# Substitutions in an antibody against a thioesterase-like protein

The target is a fluoroacetyl-CoA-specific thioesterase-like domain-containing protein.

Target sequence: MSGPADSQDMPEPERGGPGAPPLEPGAERSDEFEVTGPLLTDVGGTLGAAVLSTPGMIAMMERTCAVLAYEALPEGNATVGFEVCVKHVAGAAEGARCIVRAKLTDIADGRKLFFDVEVAEGDRTIGVGTHQRRVVNVPES

Starting antibody Fv, numbered sequentially along each chain: VH: QVQLVQSGAEVKKPGASVKVSCKASGYTFTSHNMHWVRQAPGQGLEWMGYINPRRGTAKYNEKFRGKATMTSDTSASTAYMELSSLRSDDTAVYYCARDGSVGEGRLYWGQGTTVTVSS VL: DIVMTQSPSTLSASVGDRVTITCKASQDVYDFLAWYQQKPGKAPKLLISDASNLASGVPSRFSGSGSGTEFTLTISSLQPDDFATYFCQQYEDDPLTFGQGTKLEIK

Structure prediction before any mutation:
Amino acid sequence: MSGPADSQDMPEPERGGPGAPPLEPGAERSDEFEVTGPLLTDVGGTLGAAVLSTPGMIAMMERTCAVLAYEALPEGNATVGFEVCVKHVAGAAEGARCIVRAKLTDIADGRKLFFDVEVAEGDRTIGVGTHQRRVVNVPES
Amino acid sequence: QVQLVQSGAEVKKPGASVKVSCKASGYTFTSHNMHWVRQAPGQGLEWMGYINPRRGTAKYNEKFRGKATMTSDTSASTAYMELSSLRSDDTAVYYCARDGSVGEGRLYWGQGTTVTVSS
Amino acid sequence: DIVMTQSPSTLSASVGDRVTITCKASQDVYDFLAWYQQKPGKAPKLLISDASNLASGVPSRFSGSGSGTEFTLTISSLQPDDFATYFCQQYEDDPLTFGQGTKLEIK
């Protein structure tokens, strides 16, 4: 139903109305997440404590990129994930407040969206990398 | 309305060079890559590469590395492709084509520039 | 490089016929596949994008289907204006590549 990052206390995404600026390279978004619930792992009990999982970090990055695109896409369009290339360079404890920063760096062939992504806790870098999403048509409901 | 207007036909001798231009209008020039595609007489279409006008960088089909040079002039909203050391098998129509808008995935094509190389 | 192979290379047909043209990719291109129509002396014209999405202003007798490595362009009832050369193009990965073309001729 929803991904690990969807349990956060955030506004529902809304599309830009008619006349909203189109999605262009350079667009940025930041979201704050608390490391709780489905974002946690103890790797089957082997770590001795729950920490931000790598899949959880990726979920935070993906959600931020997806919402960045969704809010600027025409009615009937959404995105799906295609590629994630990230490094999880530091741990984040249960309860940590992390900021995900996404920047749309390029658009290719009218359908390929390229993002730089970063997760930080204060001054600490938790993860960095890139993400590609593909624009798809969503049938009218 | 997107328009891509290319420079006129060229007749060249082997060993010369040629620079084809593609003037864009109807959109923000730096928001889309500009592709170059060639079509030899009676043949299919062959992608040569693109220029990214926002970054000023090009990506080439390896077949055309060293043969083609792709550049742009942002202030003139114009893309260029220069072919060096021309040979008779460089005779073709050369098209510029802009990336499609988000959600369309299609190219907008210039009218083509015929380059004829004959001795 | 992703090789795009069209079949047939030449197709003879009459007005009113249903015709199909097939395009095969040497590796998965998902739905990143376009079909173009080209008449002599003219630039290619987009017919289908994303394997099945009909471009604006293109008659509904044109349709596209397929995904992955096999794709089909169908013209349900040929009209005189449809005699042309047709190309598929993948845009999943660089270099972007075209099929060799299918020439559709009057029988």
């Amino acid at each position: 139903m929803s991904g690990p990052a969807d349990s956060q206390d955030m506004p529902e995404p809304e599309r830009g109305g008619p006349g909203a600026p189109p999605l262009e390279p350079g667009a940025e978004r930041s979201d704050e997440f608390e490391v709780t619930g489905p974002l946690l792992t103890d790797v089957g009990g082997t770590l001795g404590a729950a920490v931000l999982s790598t899949p959880g970090m990726i979920a935070m990055m993906e959600r931020t990129c997806a919402v960045l695109a969704y809010e600027a896409l025409p009615e009937g369009n959404a995105t799906v994930g295609f590629e994630v290339c990230v490094k999880h360079v530091a741990g984040a404890a249960e309860g940590a407040r992390c900021i995900v920063r996404a920047k749309l760096t390029d658009i290719a062939d009218g359908r390929k969206l390229f993002f730089d992504v970063e997760v930080a806790e204060g001054d600490r870098t938790i993860g960095v990398g890139t993400h590609q999403r593909r624009v798809v048509n969503v049938p009218e409901s | 309305q997107v328009q891509l207007v290319q420079s006129g036909a060229e007749v060249k001798k082997p060993g010369a060079s040629v620079k084809v231009s593609c003037k864009a209008s109807g959109y923000t020039f730096t928001s889309h890559n500009m592709h170059w595609v060639r079509q030899a007489p009676g043949q299919g279409l062959e992608w040569m590469g693109y220029i990214n006008p926002r970054r000023g960088t090009a990506k080439y089909n390896e077949k055309f590395r060293g043969k083609a040079t792709m550049t742009s002039d942002t202030s003139a909203s114009t893309a260029y492709m220069e072919l060096s050391s021309l040979r008779s098998d460089d005779t073709a129509v050369y098209y510029c084509a802009r990336d499609g808008s988000v959600g369309e995935g299609r190219l907008y094509w210039g009218q083509g520039t015929t380059v004829t190389v004959s001795s | 490089d992703i090789v795009m192979t069209q079949s047939p290379s030449t197709l003879s047909a009459s007005v009113g016929d249903r015709v199909t043209i097939t395009c095969k990719a040497s590796q998965d291109v998902y739905d990143f596949l376009a079909w173009y129509q080209q008449k002599p002396g003219k630039a290619p014209k987009l017919l289908i994008s994303d394997a099945s999405n009909l471009a604006s202003g293109v008659p509904s007798r044109f349709s596209g289907s397929g995904s992955g490595t096999e794709f089909t362009l169908t013209i349900s009832s040929l009209q005189p204006d449809d005699f042309a050369t047709y190309f598929c193009q993948q845009y999943e990965d660089d270099p972007l590549t075209f099929g060799q073309g299918t020439k559709l001729e009057i029988k």

All structures and binding outcomes here are computed estimates that no experiment has tested.

## The heavy-chain loops and their light-chain neighbors

What happens with glycine in place of heavy-chain Arg55 and lysine in place of heavy-chain Val102?

The variant comes out behind in the prediction, so the starting antibody remains the parent sequence. In the parent, Arg55 forms a salt bridge with target Asp106, and Val102 rests against target Ile107. The variant cannot be placed reliably on the target. Losing the charge pair, putting a charge beside a hydrophobic side chain, or both could be responsible.

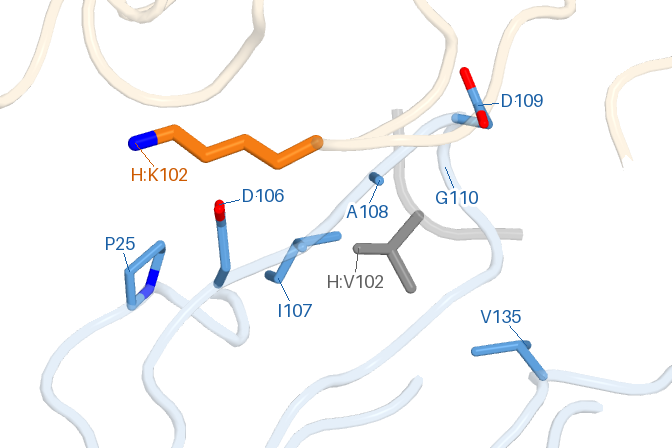
Lysine (orange) in place of heavy-chain Val102 (gray) is overlaid on the parent's pose, with target residues including Asp106 and Ile107 in blue. These views use one predicted model apiece and draw its polar contacts as dashes; the text follows the consensus of the predictions, so the two can differ.

What about histidine in place of heavy-chain Asp99 and glutamine in place of light-chain Asp50?

The modelled interaction gets much weaker, and neither substitution is kept. Asp99 hydrogen-bonds to the backbone of target Asp109, despite their like charges, while Asp50 lies against target Arg111 in a salt bridge. No dependable arrangement emerges for the variant, which suggests that at least one of these acids matters.

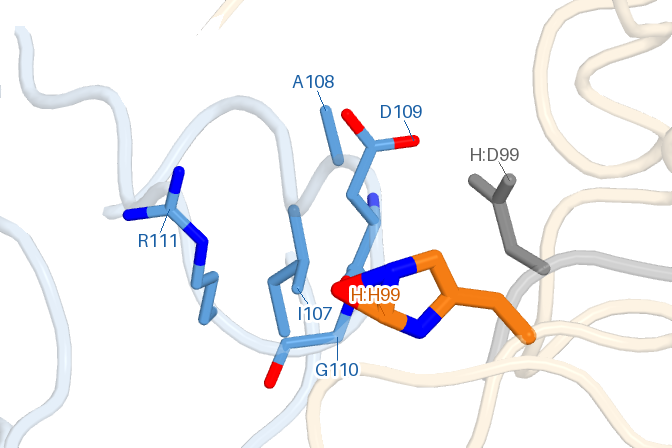
Histidine in place of heavy-chain Asp99 appears with target Asp109, Gly110 and Arg111.

## Around target Arg111, Lys112 and Arg134

How does tyrosine fare in place of light-chain Phe32?

It comes out ahead in the prediction and joins the parent sequence. Phenylalanine lies against target Arg111 and Arg134. Tyrosine keeps both contacts, reaches target Lys112 and hydrogen-bonds to Arg134. A ring tipped with a hydroxyl plausibly suits these long side chains with polar ends. Elsewhere, heavy-chain Ser31 now touches and hydrogen-bonds to target Glu24.

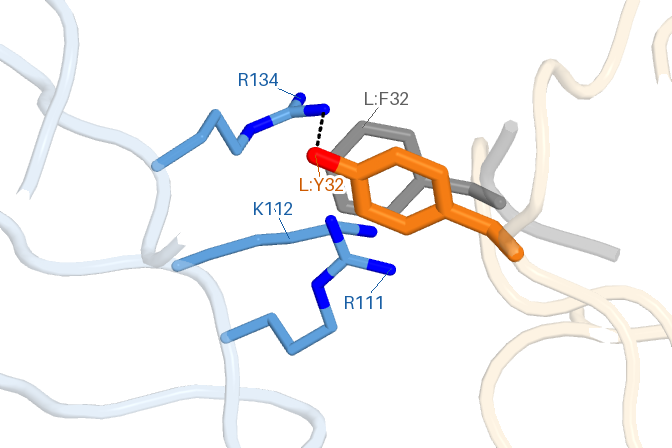
Tyrosine in place of light-chain Phe32 appears with target Arg111, Lys112 and Arg134.

What follows from aspartate in place of heavy-chain Ser101 and glutamate in place of light-chain Asp31?

This variant is far less likely to bind, by the model, and is dropped. Ser101 only grazes target Gly110, while Asp31 forms a salt bridge with target Arg111. The new contacts cannot be assigned with confidence. Extra negative charge near target Asp109 might be unfavorable, but the two effects cannot be separated.

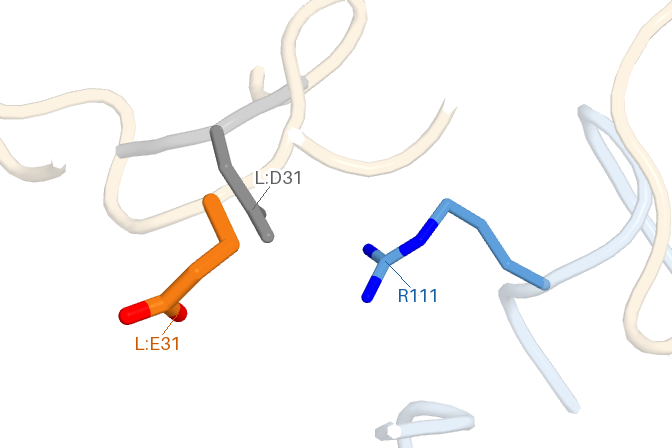
Glutamate in place of light-chain Asp31 is drawn with target Arg111.

What does histidine do in place of both heavy-chain Arg55 and light-chain Tyr32?

The pair falls far behind in the prediction, leaving the parent unchanged. Arg55 pairs with target Asp106, and Tyr32 lies across the target's basic patch. Histidine is shorter than either and usually uncharged, so it may fill one or both roles poorly, though there is no trustworthy structure to show this.

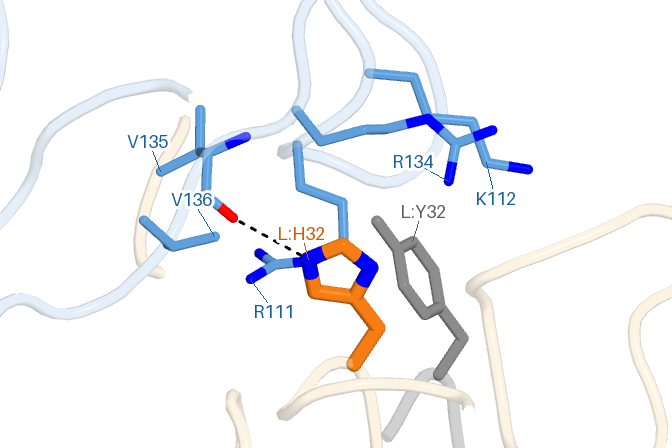
Histidine in place of light-chain Tyr32 is shown with target Arg111, Lys112 and Arg134.

And asparagine in place of light-chain Asp50?

The modelled interaction gets weaker, so aspartate stays. Asparagine still rests against target Arg111, but a hydrogen bond replaces the salt bridge. Because the two side chains are nearly the same size, the lost negative charge is the likely cause.

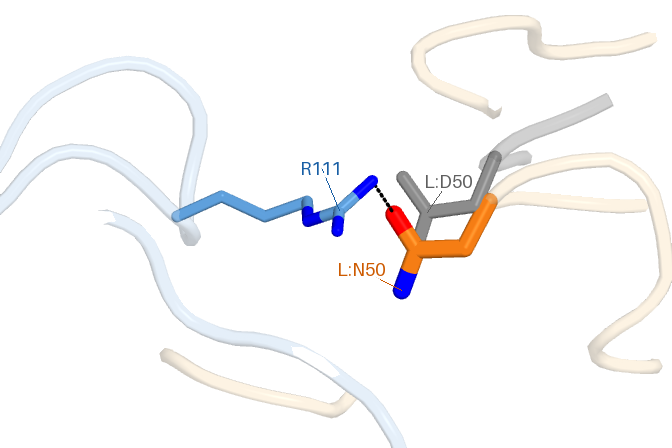
Asparagine in place of light-chain Asp50 appears with target Arg111.

## Along the target from Thr105 to Lys112

What is the effect of threonine in place of heavy-chain Asp99?

By the model, binding becomes much less likely, and Asp99 is retained. It touches target Asp109 and hydrogen-bonds to its backbone, whereas the threonine variant finds no convincing fit. Removing one of two neighboring negative charges might look helpful, but the backbone bond appears to outweigh any repulsion.

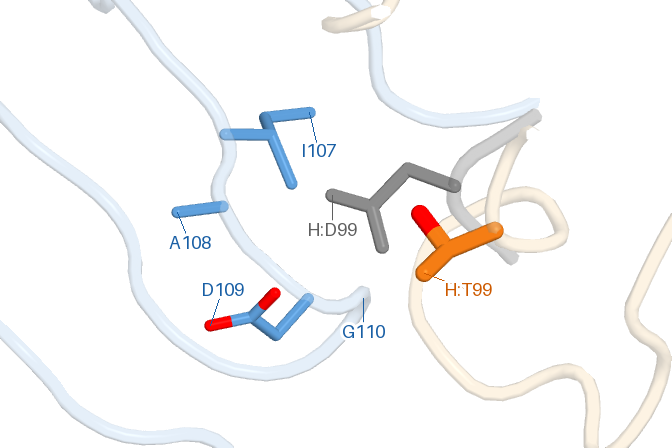
Threonine in place of heavy-chain Asp99 is shown with target Ala108, Asp109 and Gly110.

What changes with phenylalanine in place of light-chain Tyr91 and glutamate in place of light-chain Asp93?

The prediction is about level, and the parent sequence stands. Either ring sits against target Asp109, and the hydrogen bond to target Lys112 survives because it comes from the backbone of position 91. The hydroxyl therefore seems dispensable. Either acid at position 93 merely brushes Lys112.

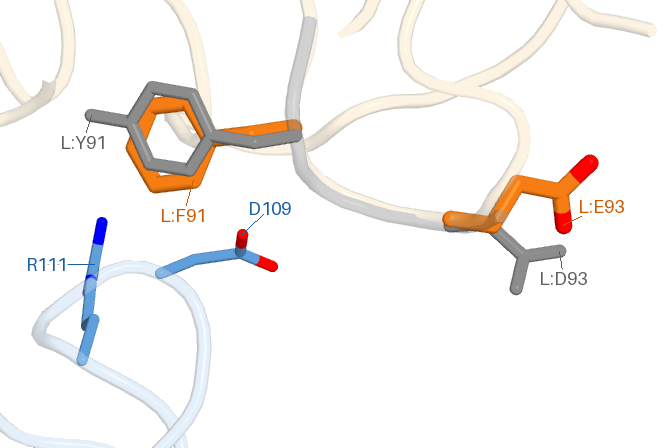
Phenylalanine and glutamate in place of light-chain Tyr91 and Asp93 appear with target Asp109 and Arg111.

How about histidine in place of heavy-chain Arg55, now with lysine in place of light-chain Asn53?

The variant is about as likely to bind, by the model, and is not carried forward. Histidine trades the salt bridge with target Asp106 for a hydrogen bond, and heavy-chain Arg54 loses its bond to the backbone of target Thr105. Neither residue at light-chain position 53 makes lasting contact. This tolerance suggests that losing light-chain Tyr32 is the greater problem in the double-histidine variant.

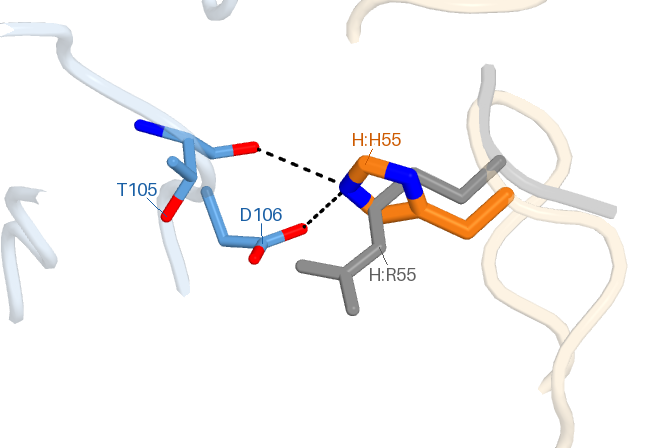
Histidine in place of heavy-chain Arg55 is drawn with target Thr105 and Asp106.

What happens with alanine in place of heavy-chain Gly100?

It comes out far behind in the prediction, so glycine stays. Gly100 hardly meets target Gly110, and the variant's position is uncertain, so contacts do not explain the result. The loop may need a backbone shape or tight spacing that only glycine allows.

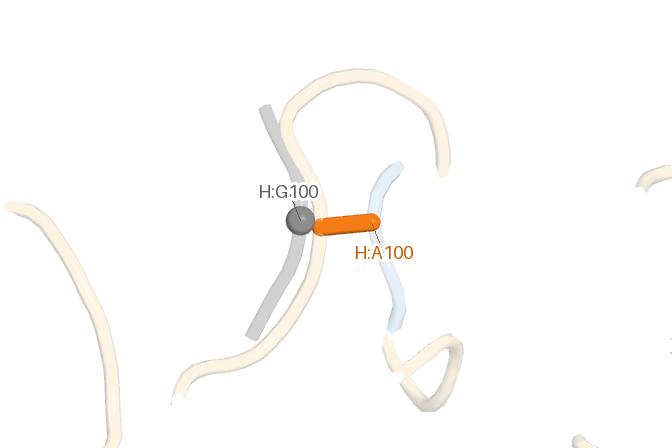
Alanine in place of heavy-chain Gly100 is overlaid on the parent's pose, with no target residue near enough to draw.

What of isoleucine in place of heavy-chain Arg106 and tyrosine in place of light-chain Asp31?

The modelled interaction weakens sharply, and both are discarded. In the parent, Arg106 forms a salt bridge with target Asp109, as Asp31 does with target Arg111. Neither replacement carries a charge, and no reliable complex emerges. Either lost bridge, or the shape of either new side chain, could contribute.

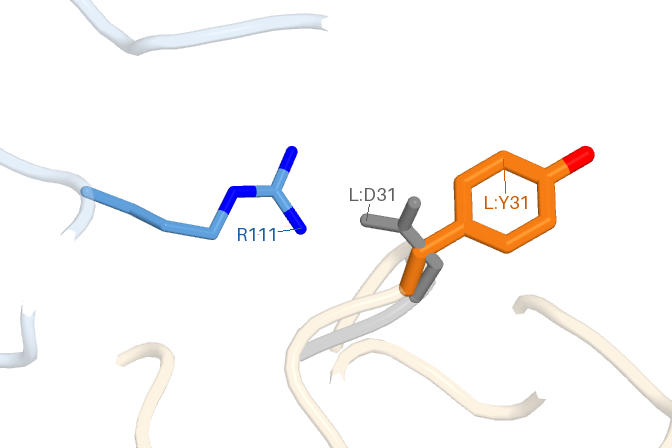
Tyrosine in place of light-chain Asp31 is overlaid on the parent's pose with target Arg111.

## Target Glu24 and Pro25, the Asp109 loop and the basic patch

What comes of asparagine in place of heavy-chain Ser31 and threonine in place of light-chain Ser52?

The modelled interaction gets stronger, and both enter the parent sequence. Asn31 keeps serine's contact and hydrogen bond with target Glu24 and also reaches target Pro25. Light-chain position 52 has no consistent contact before or after. The larger polar side chain at heavy-chain position 31 is a plausible explanation, although neither substitution is tested alone.

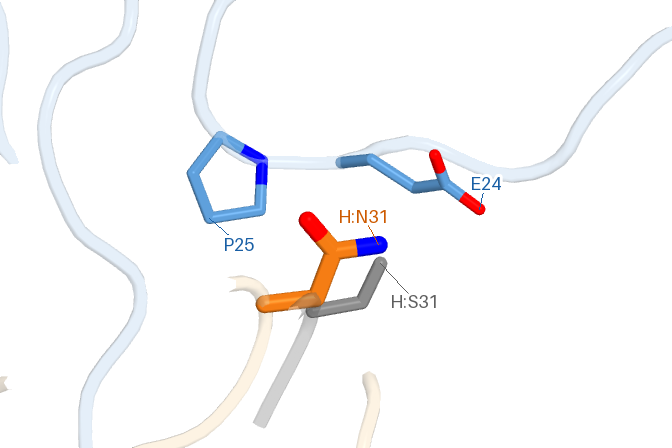
Asparagine in place of heavy-chain Ser31 appears with target Glu24 and Pro25.

How do glutamine in place of heavy-chain Glu104 and glycine in place of heavy-chain Arg106 fare?

This variant is more likely to bind, by the model, and becomes the parent sequence. Gln104 lightly brushes target Asp109 and Gly110, where glutamate makes no lasting contact. Arg106 by this stage touches Asp109 without a salt bridge, and glycine gives up that contact. These changes explain little, though removing an acid near Asp109 or freeing the loop might help.

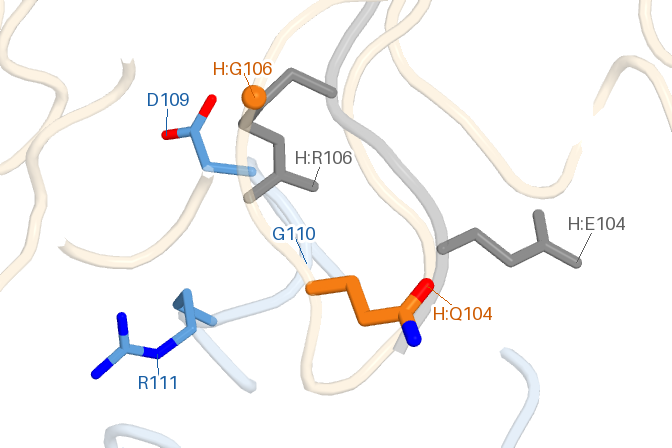
Glutamine and glycine in place of heavy-chain Glu104 and Arg106 appear with target Asp109, Gly110 and Arg111.

What results from glutamate in place of light-chain Asp31 and tyrosine in place of light-chain Glu92?

The pair comes out behind in the prediction and is set aside. Glu31 keeps the salt bridge with target Arg111 and touches target Asn137. Tyr92 retains the backbone bond to target Lys112 but swaps the salt bridge with target Arg134 for another backbone bond.

Elsewhere, contacts form with target Pro74, Gly110 and Val135, while heavy-chain Asn31 lets go of target Glu24 and heavy-chain Arg55 sits less snugly on target Asp106. The losses, perhaps especially the salt bridge, seem to outweigh the gains.

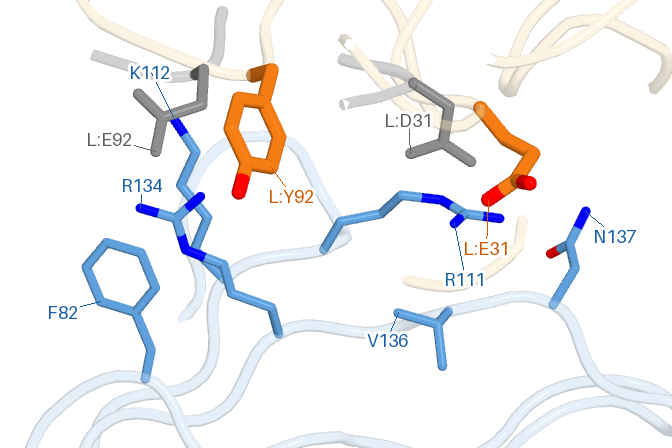
Glutamate and tyrosine in place of light-chain Asp31 and Glu92 appear with target Arg111, Lys112, Arg134 and Asn137.

## The whole interface

The best design overall carries light-chain Tyr32 and Thr52 with heavy-chain Asn31, Gln104 and Gly106. It comes out far ahead of the start in the prediction, with moderate confidence in its interface.

Final sequence: VH: QVQLVQSGAEVKKPGASVKVSCKASGYTFTNHNMHWVRQAPGQGLEWMGYINPRRGTAKYNEKFRGKATMTSDTSASTAYMELSSLRSDDTAVYYCARDGSVGQGGLYWGQGTTVTVSS VL: DIVMTQSPSTLSASVGDRVTITCKASQDVYDYLAWYQQKPGKAPKLLISDATNLASGVPSRFSGSGSGTEFTLTISSLQPDDFATYFCQQYEDDPLTFGQGTKLEIK

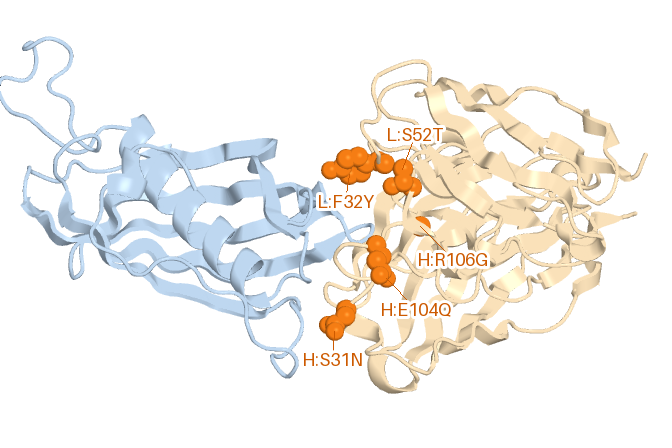
The final complex shows the target in pale blue, the antibody in pale orange and the substituted side chains as orange spheres.

What does this target want from a binder?

At target Arg111, Lys112 and Arg134, the predictions favor tyrosine at light-chain position 32 among acids at 31, 50 and 92, with the clearest case for charge at 50. Target Asp109 is met by heavy-chain Asp99 and an aromatic ring at light-chain position 91. Nearby, heavy-chain Val102 supplies a hydrophobic contact with target Ile107, and heavy-chain Gly103 bonds backbone to backbone with target Gly110. Target Asp106 takes hydrogen-bonding or positive partners at heavy-chain positions 52, 54 and 55, while target Glu24 takes a small polar side chain at heavy-chain position 31.

The predictions argue against replacing heavy-chain Asp99, enlarging heavy-chain Gly100 or neutralizing light-chain Asp50. More tentatively, since the evidence comes from paired substitutions, they disfavor charges at heavy-chain positions 101 and 102, histidine at light-chain position 32, and tyrosine at light-chain positions 31 and 92.